Engineer: The target is a RidA family protein with this sequence: MYTAQIPIDENGDVVAGGIEAQTRQTLDNLKHTLECANVGMDSVLQVMIYVTDRDYLKTVNQVYAEYFEAPYPNRAALVIAGLAREEMLVELVVYAAVP

The starting design is a 94-residue minibinder: SIYHIFFPLEKGAPPYAMDEDGSLDEDLAKLPKLPPFNAEDDLERAREIAEENGFEVLSVQRADAVIDNNRGGESPFPPLFEGPVVEVVARRAQ

This is the structural model for those sequences.
């Protein structure tokens, strides 16, 4: 299972509160998507982390650590020029095992 | 499967490729390196290399990458790779 997760609320709006809030919302959206597929966060195999600024990685890593336990998924972080919306600071592309 | 293929901009560095379960693919490590030419052509050249080697390219972009392990999360060691790349997201054409 492949899913791209972005920092939007239930209305489709990018959440306020900077990188911490956006990372938390993106990971909450991931958790919800996995629950709809009848799996948990322990089904995640790989996380690709896209941020628009290298300075965001510390905060992203701190929030990310709240959502995973060992054995951890493989991951890579990429600092890129921009995301689909100007307000977006982070995006996750996630691969999960589903039955 | 969807692959993330990283072509380092550093001269002489081989590409890294990860399949959707985060495994490094040894066959993809044999892909040609980016030539040591101007950065304006790097996106097109990375796309061409992937296409010539049997991939359908989904996206191509520049990034600064931090690849910190293949699996298992935390590592006491430095990242597997850190530096500027062209990322090609692709799937096998057949």

How does it sit on the target?

Analyst: None of these binders has been made or assayed, so every structure and outcome is a prediction. The binder's third strand pairs with a target strand, with backbone hydrogen bonds from D64 to target V79 and from V66 to target A77. Binder F6, A63, A65 and E87 gather around target L78, while H4 lies against target M48 and Y95. Further along, binder D68 forms a salt bridge with target R75, and the following loop runs past target N74 and Y72.

Engineer: What happens with H4V, Q61Y and G72N together?

Analyst: Predicted affinity decreases sharply. Before the edits, H4 hydrogen-bonds to target Y95, Q61 rests against target I80, and G72 makes a backbone hydrogen bond with target Y72. This candidate cannot be placed reliably on the target, so its contacts are unknown and no single edit can be blamed.

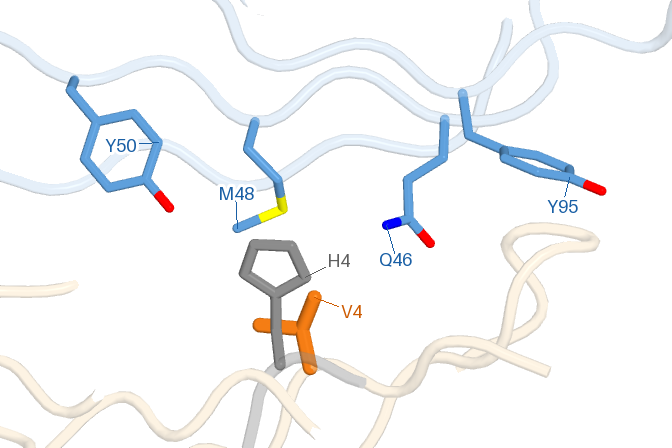
H4V is shown with the old side chain in gray, the new one in orange, and target Q46, M48, Y50 and Y95 in blue. These views use one predicted model apiece and draw its polar contacts as dashes; a bond that most other predictions lack is treated as absent in the text.

Engineer: How about M18L, G22L and Q61D?

Analyst: That candidate scores below the starting design. On the second strand, L18 settles against target Q46, which methionine only grazes. However, L22 gives up glycine's backbone hydrogen bond to target N74, and D61 leaves target I80. Binder N70 and G72 also lose their backbone bonds. These losses plausibly outweigh the new packing.

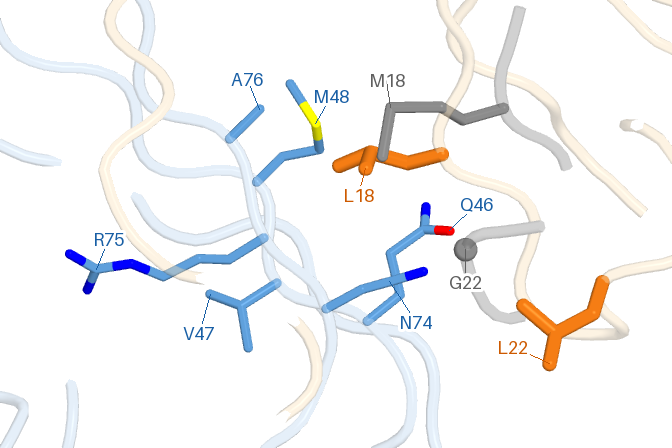
M18L and G22L are shown with target Q46, M48, N74 and R75.

Engineer: And K30N?

Analyst: Computed binding is essentially unchanged. Neither lysine nor asparagine keeps a contact with the target from this loop position, which probably explains the indifference. The edit is not kept.

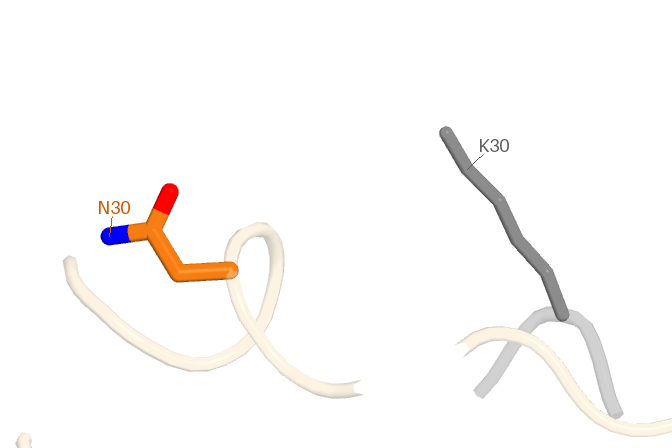
K30N is shown with the old binder overlaid on the new pose and no target residue near enough to draw.

Engineer: What does E74D do?

Analyst: It scores level with the starting design and is set aside. The shorter acid loses a faint touch on target Y72. In the same loop, R71 gains packing against that tyrosine while N70 and G72 lose their backbone bonds, so the changes may offset each other.

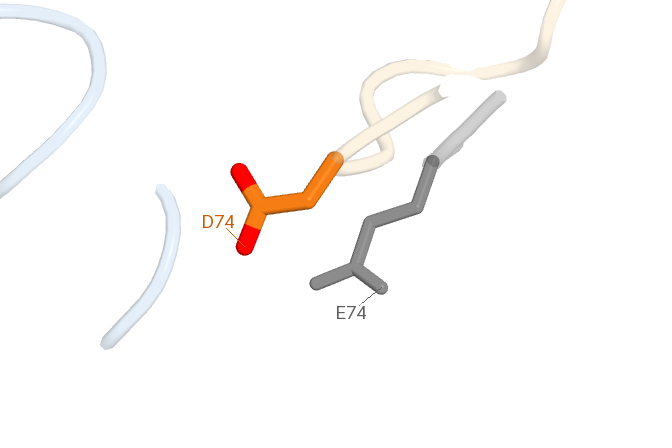
E74D is shown with the old binder superimposed on the new pose, without any target residue in drawing range.

Engineer: What about H4F, G22L and G73I?

Analyst: Predicted affinity holds steady, so the starting design stays. F4 keeps target M48 and reaches Q46, but loses histidine's packing and hydrogen bond with target Y95. L22 and I73 lean on target N74 and Y72 respectively, while backbone bonds from binder positions 22, 70 and 72 disappear. It looks like an even trade of hydrogen bonds for packing.

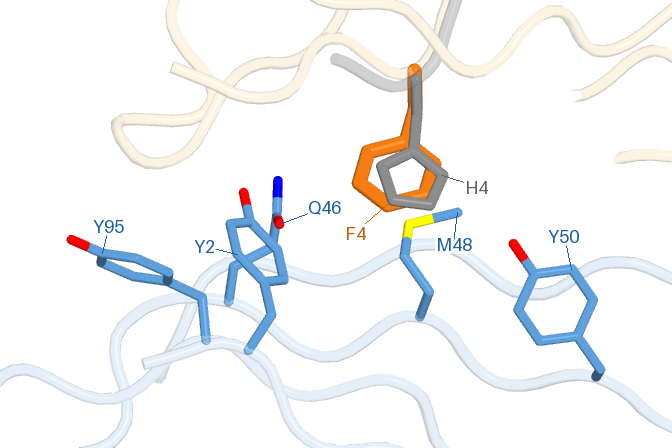
H4F is shown among target Y2, Q46, M48, Y50 and Y95.

Engineer: And P78N?

Analyst: Computed binding goes up a great deal, and this becomes the best design so far. Neither residue at this loop position holds on to the target, but new hydrogen bonds appear nearby: binder D68 to target N74, N70 to the backbone of target R75, and G73 to the backbone of target Y72. Proline restricts backbone geometry, so replacing it may let the loop settle more closely.

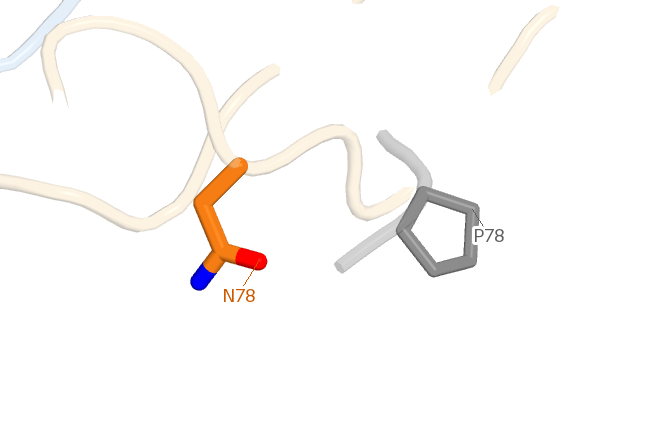
P78N is shown with the old binder laid over the new pose and no target residue close enough to include.

Engineer: With N78 carried forward, what does E74P do?

Analyst: It is predicted to diminish binding. Both residues only brush target Y72, but with proline the newly gained bonds from D68 and N70 vanish, along with the bond from G72 to target Y72. The rigid ring may distort the loop, and extra packing by binder I2 and F77 does not appear to compensate.

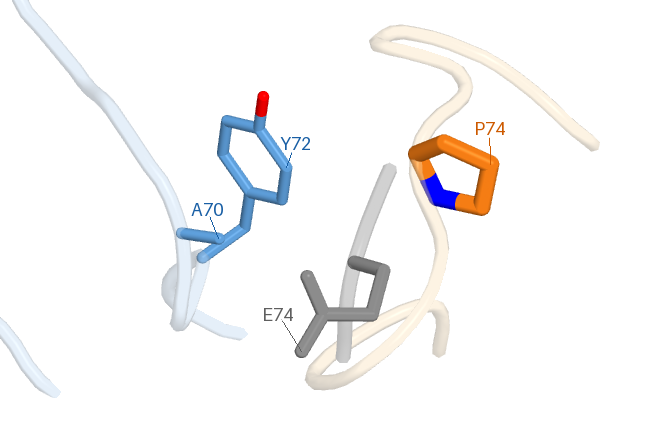
E74P is shown beside target A70 and Y72.

Engineer: How do N69H, F77Y and E87Y fare?

Analyst: They score below the best design so far. There, loop residue F77 nestles against target N61, Y64 and A65 on a helix, as well as target R75. Tyrosine keeps only N61 and R75, perhaps because its hydroxyl suits the patch poorly. Position 69 still just skims target N74, and Y87 on the fourth strand adds target M48, but binder I2 and H4 lose target Y95. The edits' separate effects are unresolved.

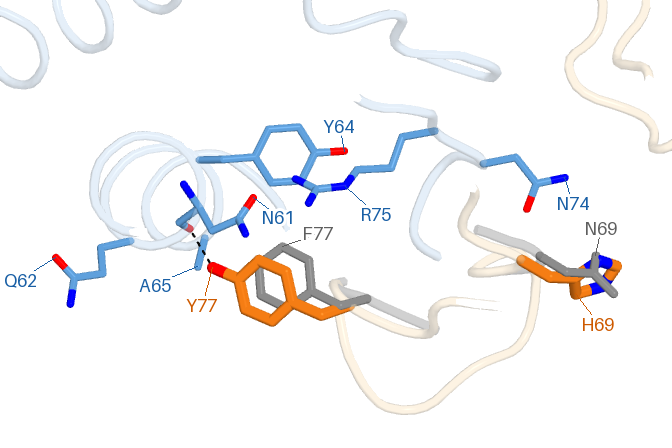
F77Y and N69H are shown with target N61, Y64, A65, N74 and R75.

Engineer: What about F6E, D21N and D64E?

Analyst: Computed binding stays about the same, and the candidate is not kept. On the first strand, E6 retains target L78 but loses the ring's contact with M48. Position 21 remains marginal beside target L45. E64 preserves aspartate's salt bridge to target R54 and its pairing with V79. Binder I2 and H4 shift toward target Y2, which may balance the lost packing.

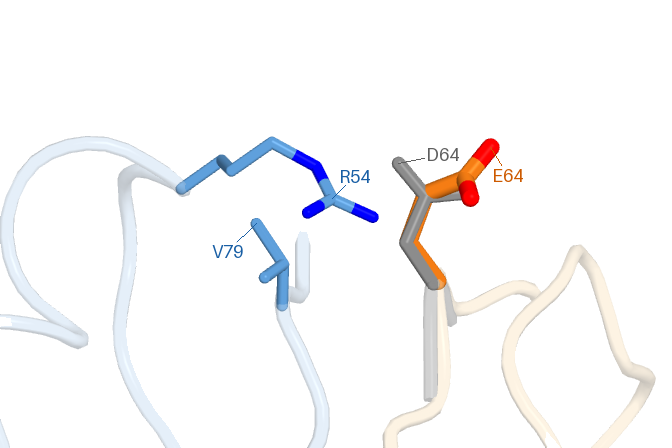
D64E is shown with target R54 and V79.

Engineer: And G73I alone?

Analyst: Predicted affinity decreases. Glycine's backbone bond to target Y72 gives way to a glancing contact, and binder D68, N70 and G72 lose hydrogen bonds too. Glycine can adopt backbone angles that isoleucine cannot, which this loop may now need. The earlier neutral candidate containing G73I has other edits and comes from a design without the G73 bond.

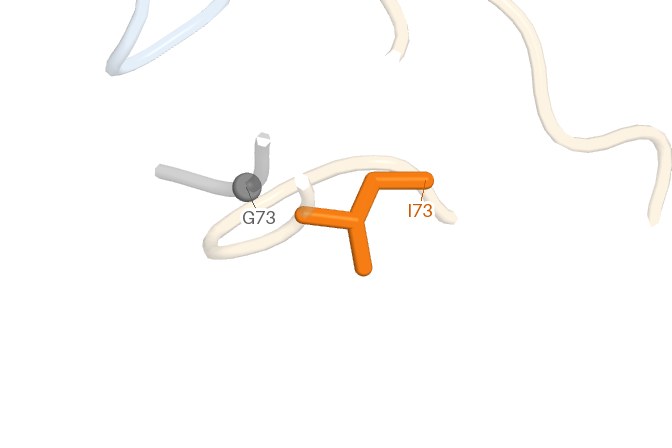
G73I is shown with no target residue near enough to draw.

Engineer: What does A65M do on the binder's third strand?

Analyst: It brings a large predicted loss. Alanine lightly touches target A77 and L78 here, and methionine manages only light contact with target A76 and A77. Meanwhile F6 loses target M48, D64 loses its packing against target V79, and D68 loses its bond to target N74. The longer side chain probably nudges the paired strands out of position.

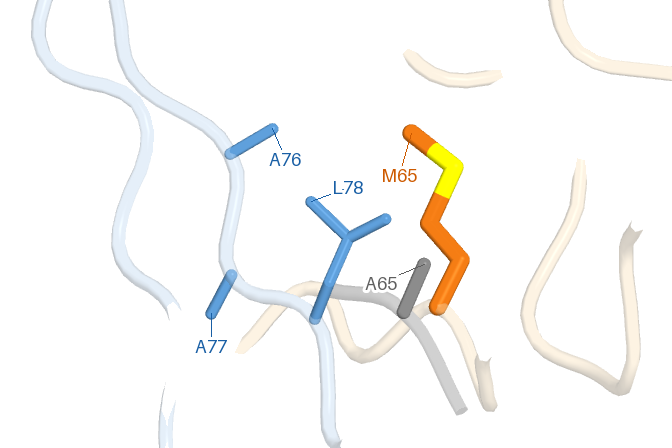
A65M is shown next to target A76, A77 and L78.

Engineer: How about F77V?

Analyst: Computed binding goes down. Valine reaches only target N61, giving up Y64, A65 and R75, and binder D68 loses its bond to target N74. A small branched side chain seems unable to span the surface that phenylalanine covers.

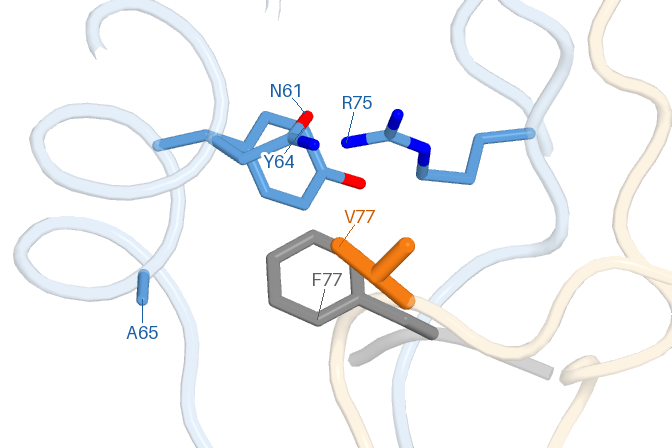
F77V is shown with target N61, Y64, A65 and R75.

Engineer: What happens with A63E, S75G and P76D?

Analyst: The candidate scores far below the best design so far. Beforehand, A63 sits against target L78, while in the loop P76 rests on target Y72 and S75 grazes it. No trustworthy bound arrangement emerges afterward. Putting charges at nonpolar contacts could be costly, as could loosening the loop, but neither explanation can be checked.

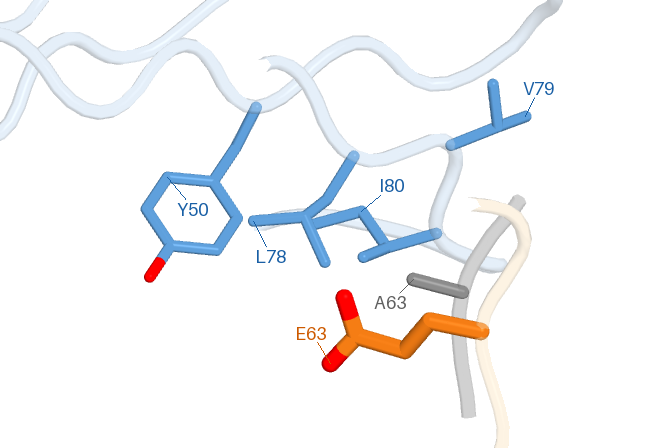
A63E is shown with target Y50, L78, V79 and I80.

Engineer: And A63T by itself?

Analyst: Predicted affinity decreases steeply. Threonine keeps the contact with target L78 and even adds a hydrogen bond to the backbone of target V79, so the contacts do not explain the result. A branched, polar side chain may simply fit poorly in this space.

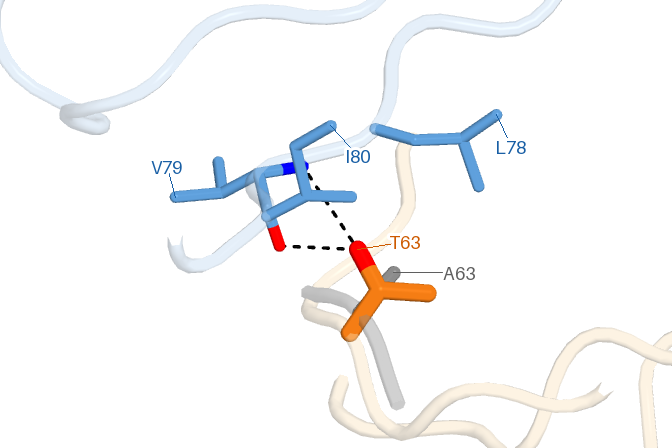
A63T is shown beside target L78, V79 and I80.

Engineer: What about M18L by itself?

Analyst: It is predicted to boost binding and is carried forward. Methionine only skims target Q46, M48 and N74, whereas leucine packs against Q46. Its compact, less flexible side chain may seat more readily. This suggests that the earlier loss with M18L owes more to its companions, G22L and Q61D, although that candidate also lacks N78.

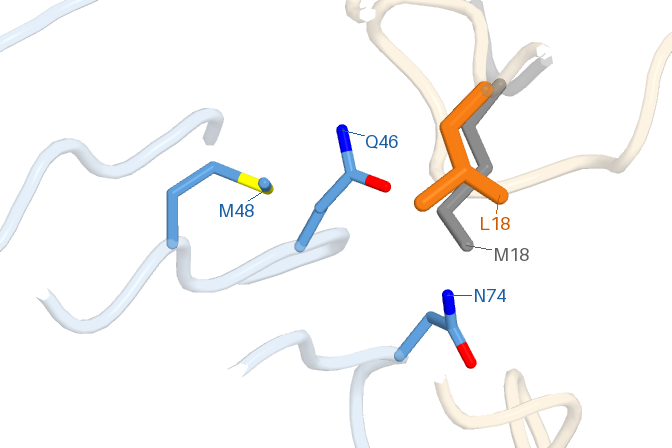
M18L is shown with target Q46, M48 and N74.

Engineer: How do D19E, P36D and D64E fare?

Analyst: They give a predicted gain, and all three join the best design so far. In the loops, E19 keeps the backbone bond to target Q46, and position 36 stays off the interface. E64 still pairs with target V79 but loses the salt bridge to R54. Elsewhere, I2 gains target Y2 and P76 gains target A65, while R71 leaves target N74. The contacts offer no clear cause, and no edit can take the credit alone.

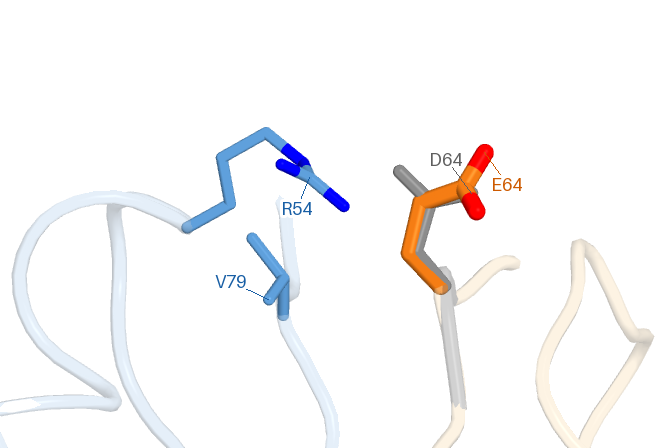
D64E is shown alongside target R54 and V79.

Engineer: What about A63L, A65M and D68E?

Analyst: Computed binding goes down sharply. L63 adds target I80 to its L78 contact, and M65 stays on target L78. E68 keeps the salt bridge to target R75 but loses the backbone bond to N74. Binder G22 also loses target N74, and E87 loses target L78. Crowding along the third strand is plausible, particularly since A65M alone gives a large predicted loss.

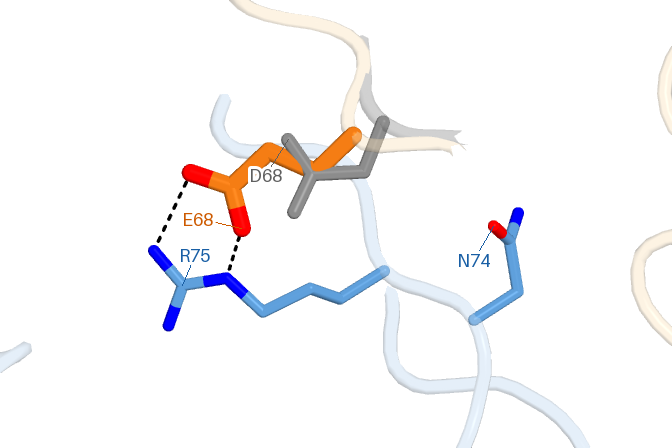
D68E is shown with target N74 and R75.

Engineer: And E20D, V66I and D68A?

Analyst: Together they are predicted to diminish binding greatly. D20 still lies against target Y95, and I66 still pairs with target A77. A68 keeps its backbone bonds but loses both the salt bridge and the packing with target R75. Removing that charge is a likely contributor, though it is not isolated, and binder I2, F6 and P76 lose packing as well.

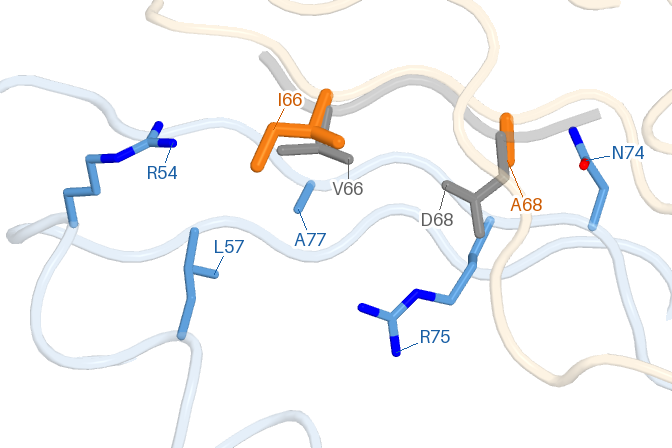
D68A and V66I are shown with target R54, L57, N74, R75 and A77.

Engineer: Which design is best overall?

Analyst: The one carrying M18L, D19E, P36D, D64E and P78N, whose predicted affinity is far above the starting design's. Its sequence is: SIYHIFFPLEKGAPPYALEEDGSLDEDLAKLPKLPDFNAEDDLERAREIAEENGFEVLSVQRAEAVIDNNRGGESPFNPLFEGPVVEVVARRAQ

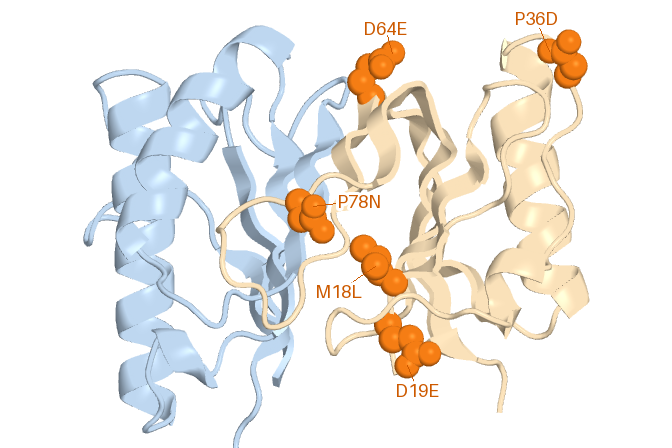
The whole final complex is shown with the target in pale blue, the binder in pale orange, and side chains that differ from the start as orange spheres.

Engineer: So what does this target want from a binder?

Analyst: The predictions favor a strand that pairs with target V79, A77 and R75 through binder positions 64, 66 and 68. Either acid serves at 64, while aspartate at 68 offers a charge partner to target R75. Beside target L78, they favor alanine at 63 and 65, since every candidate with something larger there shows a large predicted loss.

Around that strand, they favor leucine at 18 against target Q46 and phenylalanine at 77 against the target helix. Binder H4, F6 and E87 cover target Y95, M48, L78 and Y50, although positions 4 and 6 accept changes in some combinations.

In the loop along target Y72 to R75, they favor backbone hydrogen bonds, supported by glycine at 73 and asparagine in place of proline at 78. They disfavor proline at 74, a small side chain like valine at 77, and added bulk at 63 or 65, even when it brings a new contact.